# Changes to a nanobody directed at a DUF3224 protein

## The starting design

The starting design is a 114-residue nanobody modelled against a DUF3224 domain-containing protein from Pseudomonadota. All structures here are computer models, and every effect on binding is predicted from them rather than measured.

Target sequence: MKYNIQVGSHAAQVDIAMDGKGGFTGVISHTEFGDGQITEGKQDGENLTGSVVLDGHTADFKATISGASISGRVSLNWLMGQDFTGLQAA

Starting nanobody: QVQLVESGGGLVQAEGSLRLSCLVSGDFINAFALGWYRQAPGKQREFVARIRKVSPPVYADSVRGRFTISKDNSKKTLYLQMGSLQPEDTAVYYCRLVVFNTYWGQGTQVTVSS

Folding the sequences together gives this model.
Amino acid sequence: MKYNIQVGSHAAQVDIAMDGKGGFTGVISHTEFGDGQITEGKQDGENLTGSVVLDGHTADFKATISGASISGRVSLNWLMGQDFTGLQAA
Amino acid sequence: QVQLVESGGGLVQAEGSLRLSCLVSGDFINAFALGWYRQAPGKQREFVARIRKVSPPVYADSVRGRFTISKDNSKKTLYLQMGSLQPEDTAVYYCRLVVFNTYWGQGTQVTVSS
């Protein structure tokens, strides 16, 4: 599943691979910051949680899928977090 | 709130050197990316250099080998060491910071005379 996501003033492409057992992994593409990875992905119905590693930064996220839409929040730490939205790509 | 304050600009002769500083408020020195851009009169703002956490610094081709980007986390300051300066390096230099949003400083003027 591919999503085009907006986080603050930046766009990213995310390719998520579900394992069929309530887990997932993913690859994040961002031209300015390079590639990142989703680790520890867990799915509970429409709800997704996990971690992102990109350029040595680790962030946690929570998201909700509704149809072709995804929305959620990513947090680098207790101080730095950002809501995001996205749409499934073709 | 994010504050970025550039300093160190001025008038310098060709082949000279200059060091720009950008003071970054709070924990934003640990931003996802920090960098320098410049805008010469009548031109669009252009990328100069970027520093990240793990990846090596990236430079525009026009400054590679002459400019060095660095930071000092304890002083919350981003630096641009500029060497072998030429008149075409004349511009307003802007500090840029990215966490999730992009933030800009007010700019500092660098003028390189022949």

Residues are numbered sequentially along each chain, without an antibody numbering scheme.

In CDR1, the binder's F28 rests on target M80, F32 on target F33, L54 and H57, and A33 on target F33. In CDR2, the backbone of K53, V54 and S55 hydrogen-bonds to D55 in a target loop. In CDR3, R96 forms a salt bridge with target E32, while V98 lies against target H10 and F33, and V99 against M80. The binder's F100 sits among target V7, V74, L76, G81 and Q82, and joins N101 and T102 in hydrogen bonding to target S9.

Each candidate alters the binder of the best design so far and is compared with that design.

## Candidate 1: V98K

V98K in CDR3 is expected to give a weaker binder. Lysine keeps valine's contacts with target H10 and F33 and adds a salt bridge to E32. That gain may not repay the cost of confining a flexible, charged side chain beside aromatic rings.

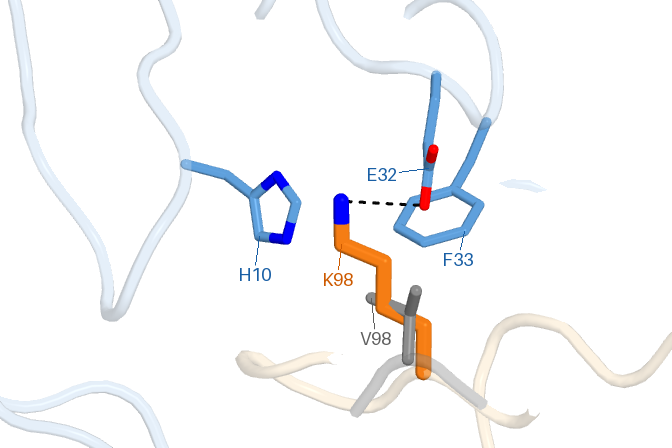
V98K is shown with target H10, E32 and F33, with the old side chain gray, the new one orange and target residues blue. Throughout, dashed lines are the polar contacts of just the one model drawn; the text follows the consensus of the predictions, so the two can differ.

## Candidate 2: F32Y and R52K

Together, F32Y in CDR1 and R52K in CDR2 are disfavored by the calculation. Beforehand, the binder's F32 lies against target F33, L54 and H57, while R52 only grazes E32, F33, G34 and D55. The candidate has no reliable placement, so the loss cannot be assigned to either the added hydroxyl or the shorter basic side chain.

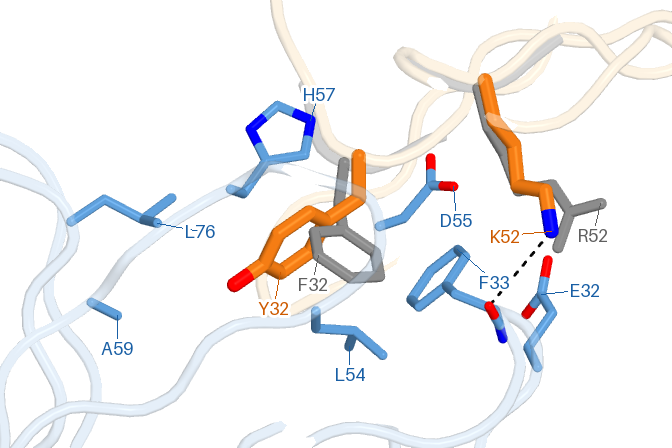
F32Y and R52K are shown with target E32, F33, L54, D55, H57, A59 and L76.

## Candidate 3: V54E and V98T

Combining V54E in CDR2 with V98T in CDR3 yields a poorer predicted binder. Glutamate retains the backbone hydrogen bond to target D55 and reaches G56, but brings its negative charge close to that of D55. Threonine keeps valine's contacts with target H10 and F33. Repulsion is a plausible cause, although the more polar residue at position 98 may contribute.

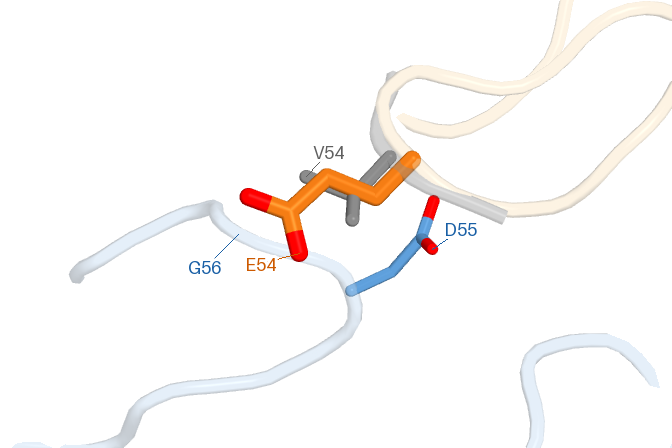
V54E is shown with target D55 and G56.

## Candidate 4: N101T

With N101T in CDR3, the nanobody is less likely to bind, by the model. Asparagine hydrogen-bonds to target Q82 and the backbone of S9. Threonine bonds only to S9, and the neighboring F100 loses its backbone pairing with that residue. The shorter, branched side chain apparently cannot span the same gap.

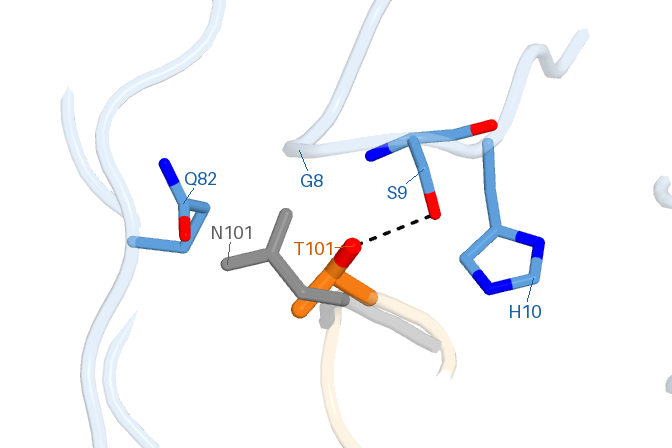
N101T is shown with target G8, S9, H10 and Q82.

## Candidate 5: K53L

K53L in CDR2 leaves predicted binding about the same and is not kept. Leucine preserves the backbone hydrogen bond to target D55 and the packing against G56 and H57, suggesting that lysine's charge is dispensable. Lysine's hydrogen bond to the G56 backbone disappears, as do the contacts of binder V99 with target M80 and binder N101 with target Q82.

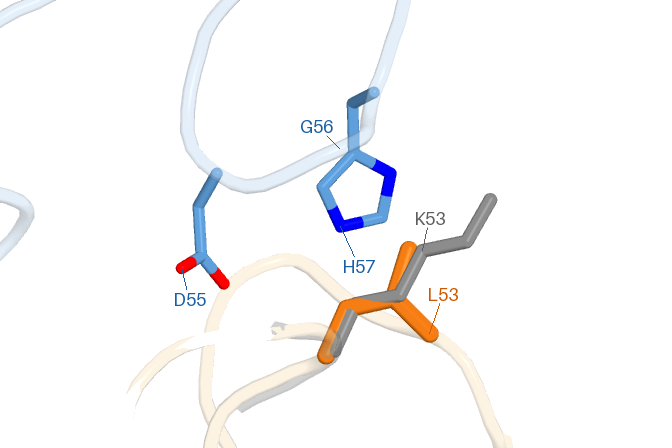
K53L is shown with target D55, G56 and H57.

## Candidate 6: K53R

K53R is predicted to destabilize the complex. Like leucine, arginine keeps the contacts with target D55, G56 and H57 but lacks the hydrogen bond to G56, and binder V99 again leaves target M80. These contacts do not explain why arginine fares worse than leucine.

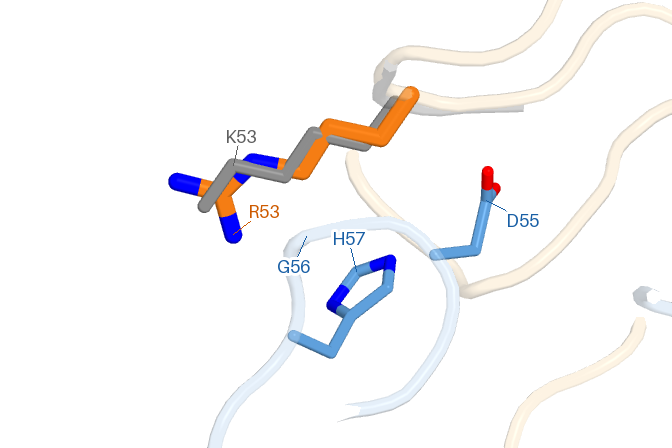
K53R is shown with target D55, G56 and H57.

## Candidate 7: F100S

F100S in CDR3 is expected to make a far weaker binder. The phenylalanine ring occupies a largely nonpolar patch formed by target V7, V74, L76, G81 and Q82. With serine, the model finds no dependable binding arrangement, probably because a small polar side chain leaves this patch uncovered.

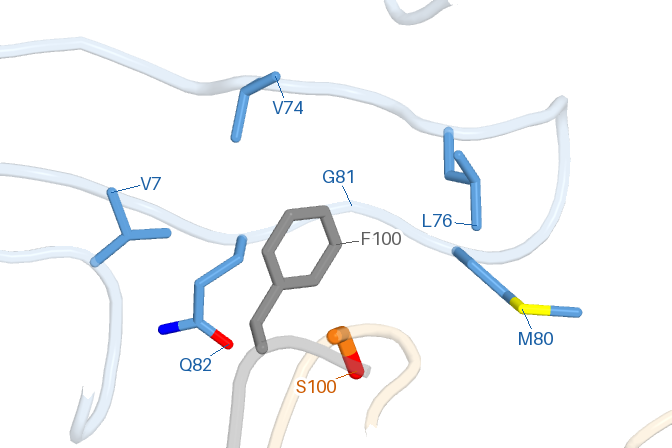
F100S is shown with target V7, V74, L76, M80, G81 and Q82.

## Candidate 8: F32L

F32L in CDR1 is favored by the calculation and becomes the best design so far. Leucine keeps contact with target F33 and H57 but gives up L54. Elsewhere, binder D27 gains a hydrogen bond to target N77, and the backbone of binder A31 gains one to H57. The smaller hydrophobic side chain may let CDR1 settle more comfortably against the target.

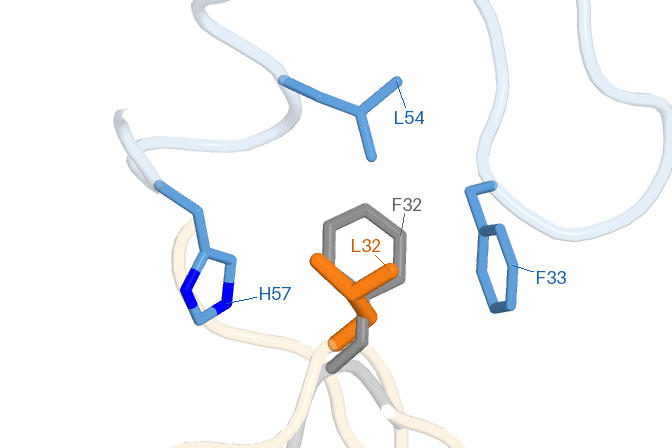
F32L is shown with target F33, L54 and H57.

## Candidate 9: F100H

The calculation strongly disfavors F100H, and the candidate's position on the target is uncertain. Histidine retains an aromatic ring, but a smaller and more polar one. As with serine, the likely problem is a poor match to the nonpolar surface of target V7, V74 and L76.

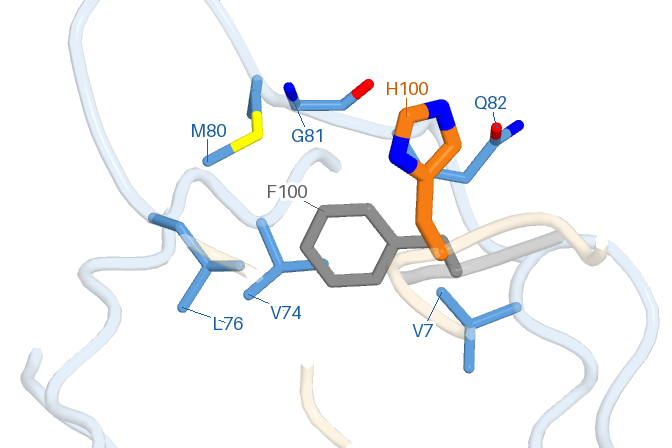
F100H, laid onto the earlier design's pose, is shown with target V7, V74, L76, M80, G81 and Q82.

## Candidate 10: R52M and T102D

R52M in CDR2 and T102D in CDR3 together make a better predicted binder, and both are carried forward. Methionine trades arginine's hydrogen bond to the target E32 backbone for packing against F33 and D55. Aspartate keeps a hydrogen bond to target H10, though the backbone bond to S9 is absent from this model.

Binder R50 now also meets target F33, while binder D27 loses target N77 and binder L32 loses target H57. Better coverage of the F33 ring could account for the gain, but neither change is tested alone.

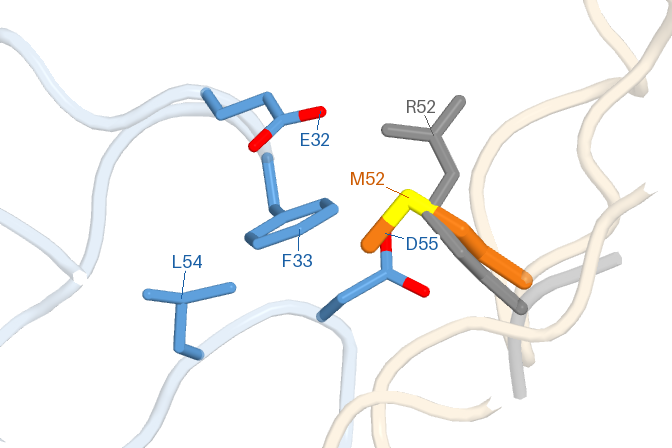
R52M is shown with target E32, F33, L54 and D55.

## Candidate 11: S55G and V98L

The pair S55G in CDR2 and V98L in CDR3 is much less likely to bind, by the model. Serine bonds to target D55 through both backbone and side chain, and valine fits against target H10 and F33. Glycine might loosen the loop, or leucine might crowd the rings, but no trustworthy pose emerges to separate these possibilities.

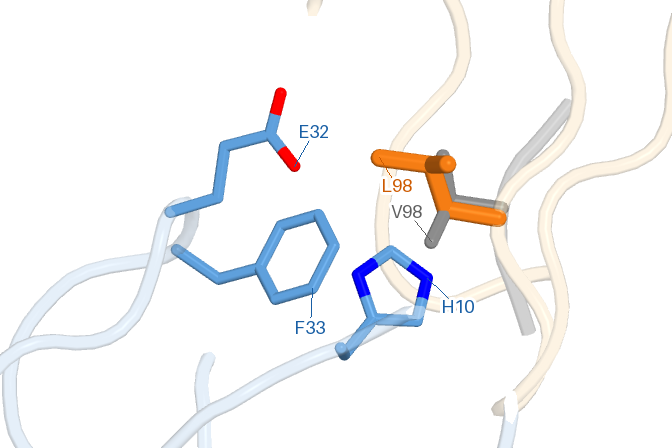
V98L is shown with target H10, E32 and F33.

## Candidate 12: I29E

I29E in CDR1 is predicted to stabilize the complex and joins the best design so far. Isoleucine has no consistent target contact, and glutamate only brushes target H57. Around it, binder D27 replaces F28 against target M80, N30 meets target L76, and R50 gains packing against target E32. The benefit therefore seems indirect, perhaps arising from a rearranged CDR1.

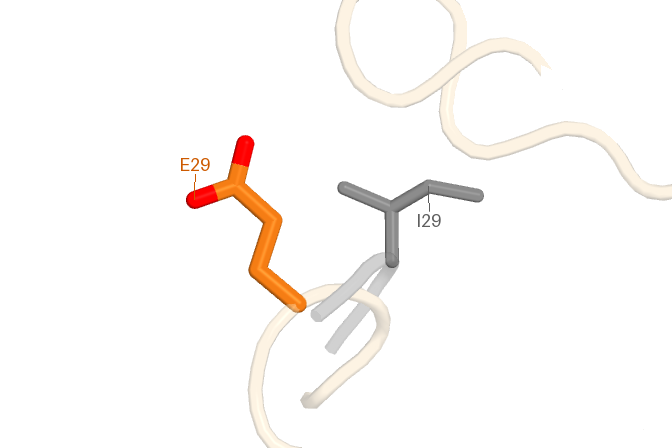
I29E is shown alone, with no target residue close enough to be drawn.

## Candidate 13: D27F

D27F in CDR1 makes little difference to the prediction and is set aside. Phenylalanine rests on target M80, as aspartate does, while binder N30 loses target L76. An aromatic ring generally suits methionine, but here it brings no net advantage.

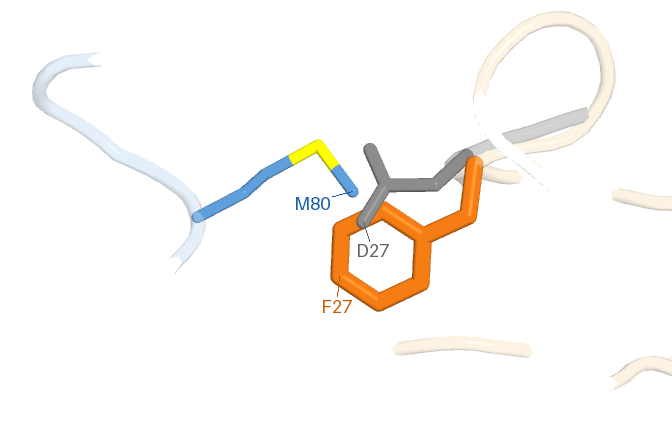
D27F is shown with target M80.

## Candidate 14: F100P

F100P produces a far poorer predicted binder. Proline touches target Q82 and makes a backbone hydrogen bond to H10, but abandons V7, V74, L76 and G81. It also has no backbone NH to donate, and the pairing with target S9 disappears.

Binder N101 shifts its packing from target G8 to Q82, D102 bonds to target S9 by its side chain instead of its backbone, and N30 leaves target L76. All the replacements for F100 thus point to a need for a large nonpolar side chain.

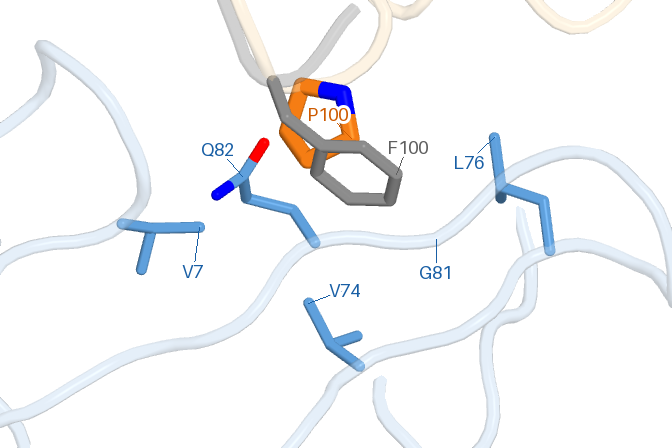
F100P is shown with target V7, V74, L76, G81 and Q82.

## Candidate 15: N30T and R50Y

N30T in CDR1 with R50Y in CDR2 is predicted to destabilize the complex severely. Asparagine lies against target L76, while arginine packs against target E32 and F33 and forms a salt bridge with E32. Tyrosine cannot supply that charge pairing, but the candidate cannot be placed with confidence, and either change could be responsible.

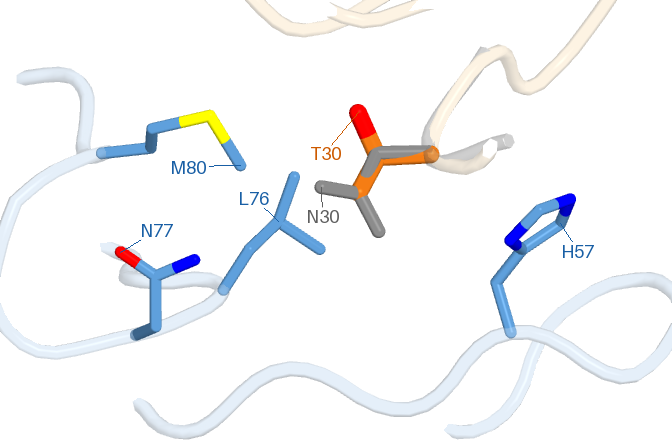
N30T, laid onto the earlier design's pose, is shown with target H57, L76, N77 and M80.

## Candidate 16: D27Y

The calculation is essentially indifferent to D27Y, so aspartate stays. Tyrosine behaves like phenylalanine, maintaining contact with target M80 while binder N30 loses target L76. This position appears to tolerate quite different chemistries.

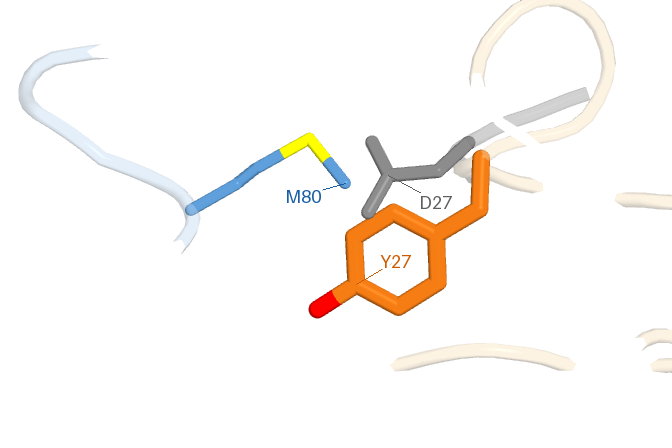
D27Y is shown with target M80.

## Candidate 17: M52N

With M52N, the design is expected to be a much weaker binder. Methionine lies against target F33 and D55, whereas asparagine scarcely reaches D55 and misses F33. Binder L32 regains target H57, without offsetting the loss. Methionine's length and nonpolar character probably both help it cover the F33 ring.

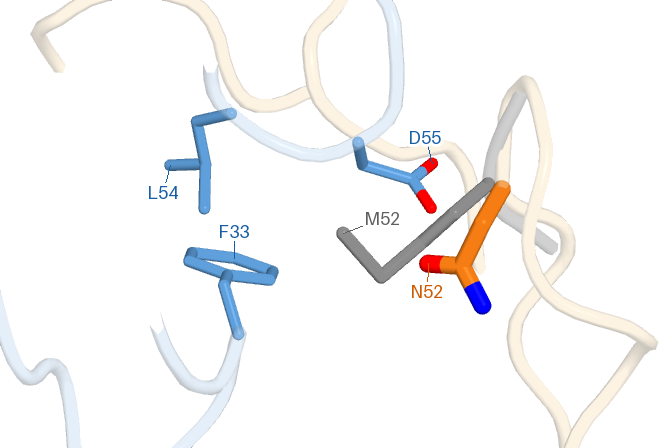
M52N is shown with target F33, L54 and D55.

## Candidate 18: N101Q

N101Q is about as likely to bind as the best design so far, by the model, and is not adopted. Glutamine preserves the packing on target G8 and the hydrogen bonds to Q82 and the S9 backbone, and also bonds to the S9 side chain. Either amide seems able to bridge S9 and Q82, which threonine fails to do.

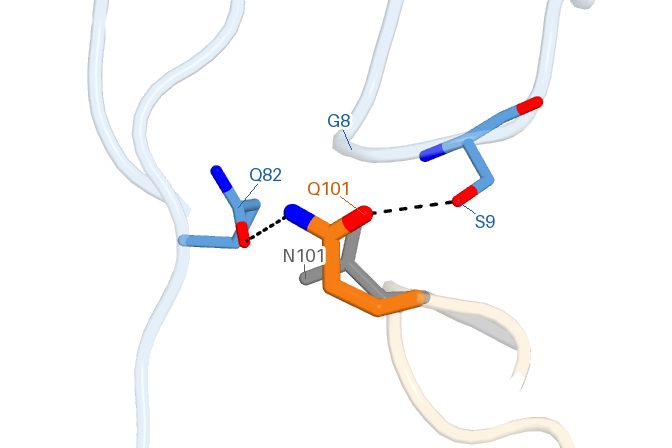
N101Q is shown with target G8, S9 and Q82.

## The final design

The best design overall is candidate 12, which carries I29E, F32L, R52M and T102D. It is a far better predicted binder than the starting design, and its interface is modelled with confidence.

Final nanobody: QVQLVESGGGLVQAEGSLRLSCLVSGDFENALALGWYRQAPGKQREFVARIMKVSPPVYADSVRGRFTISKDNSKKTLYLQMGSLQPEDTAVYYCRLVVFNDYWGQGTQVTVSS

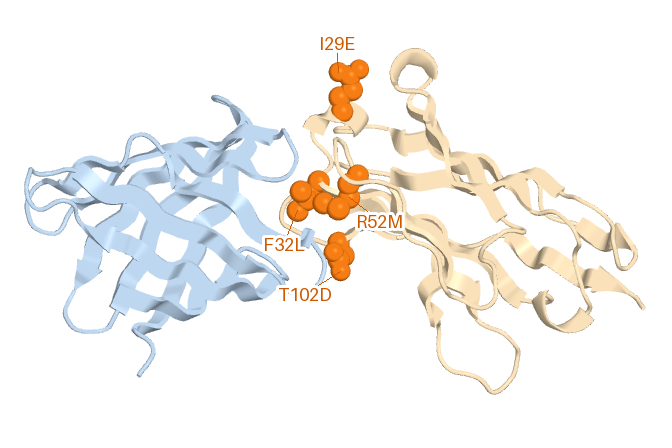
The final complex is shown with the target pale blue, the binder pale orange and the side chains that differ from the start as orange spheres.

## What this target wants from a binder

The predictions favor a large hydrophobic ring at binder position 100, covering target V7, V74 and L76. Beside it, they favor an amide at position 101 that links target S9 and Q82. Aspartate at 102 bonds to target H10 and, in the final model, to S9 through its backbone, though its individual benefit is unknown.

Around target F33, the calculation favors nonpolar packing from leucine at binder position 32, methionine at 52 and valine at 98. The best design also retains R50 and R96 opposite target E32, and backbone hydrogen bonds from positions 53 to 55 to target D55. Glutamate is favored over isoleucine at position 29, probably for its effect on the loop. Position 27 accepts aspartate or an aromatic residue, and position 53 accepts lysine or leucine.

The predictions argue against serine, histidine or proline at binder position 100, asparagine at 52, arginine at 53, lysine at 98 and threonine at 101. Less certainly, since it appears only in a paired change, they also discourage an acidic side chain at position 54, next to target D55.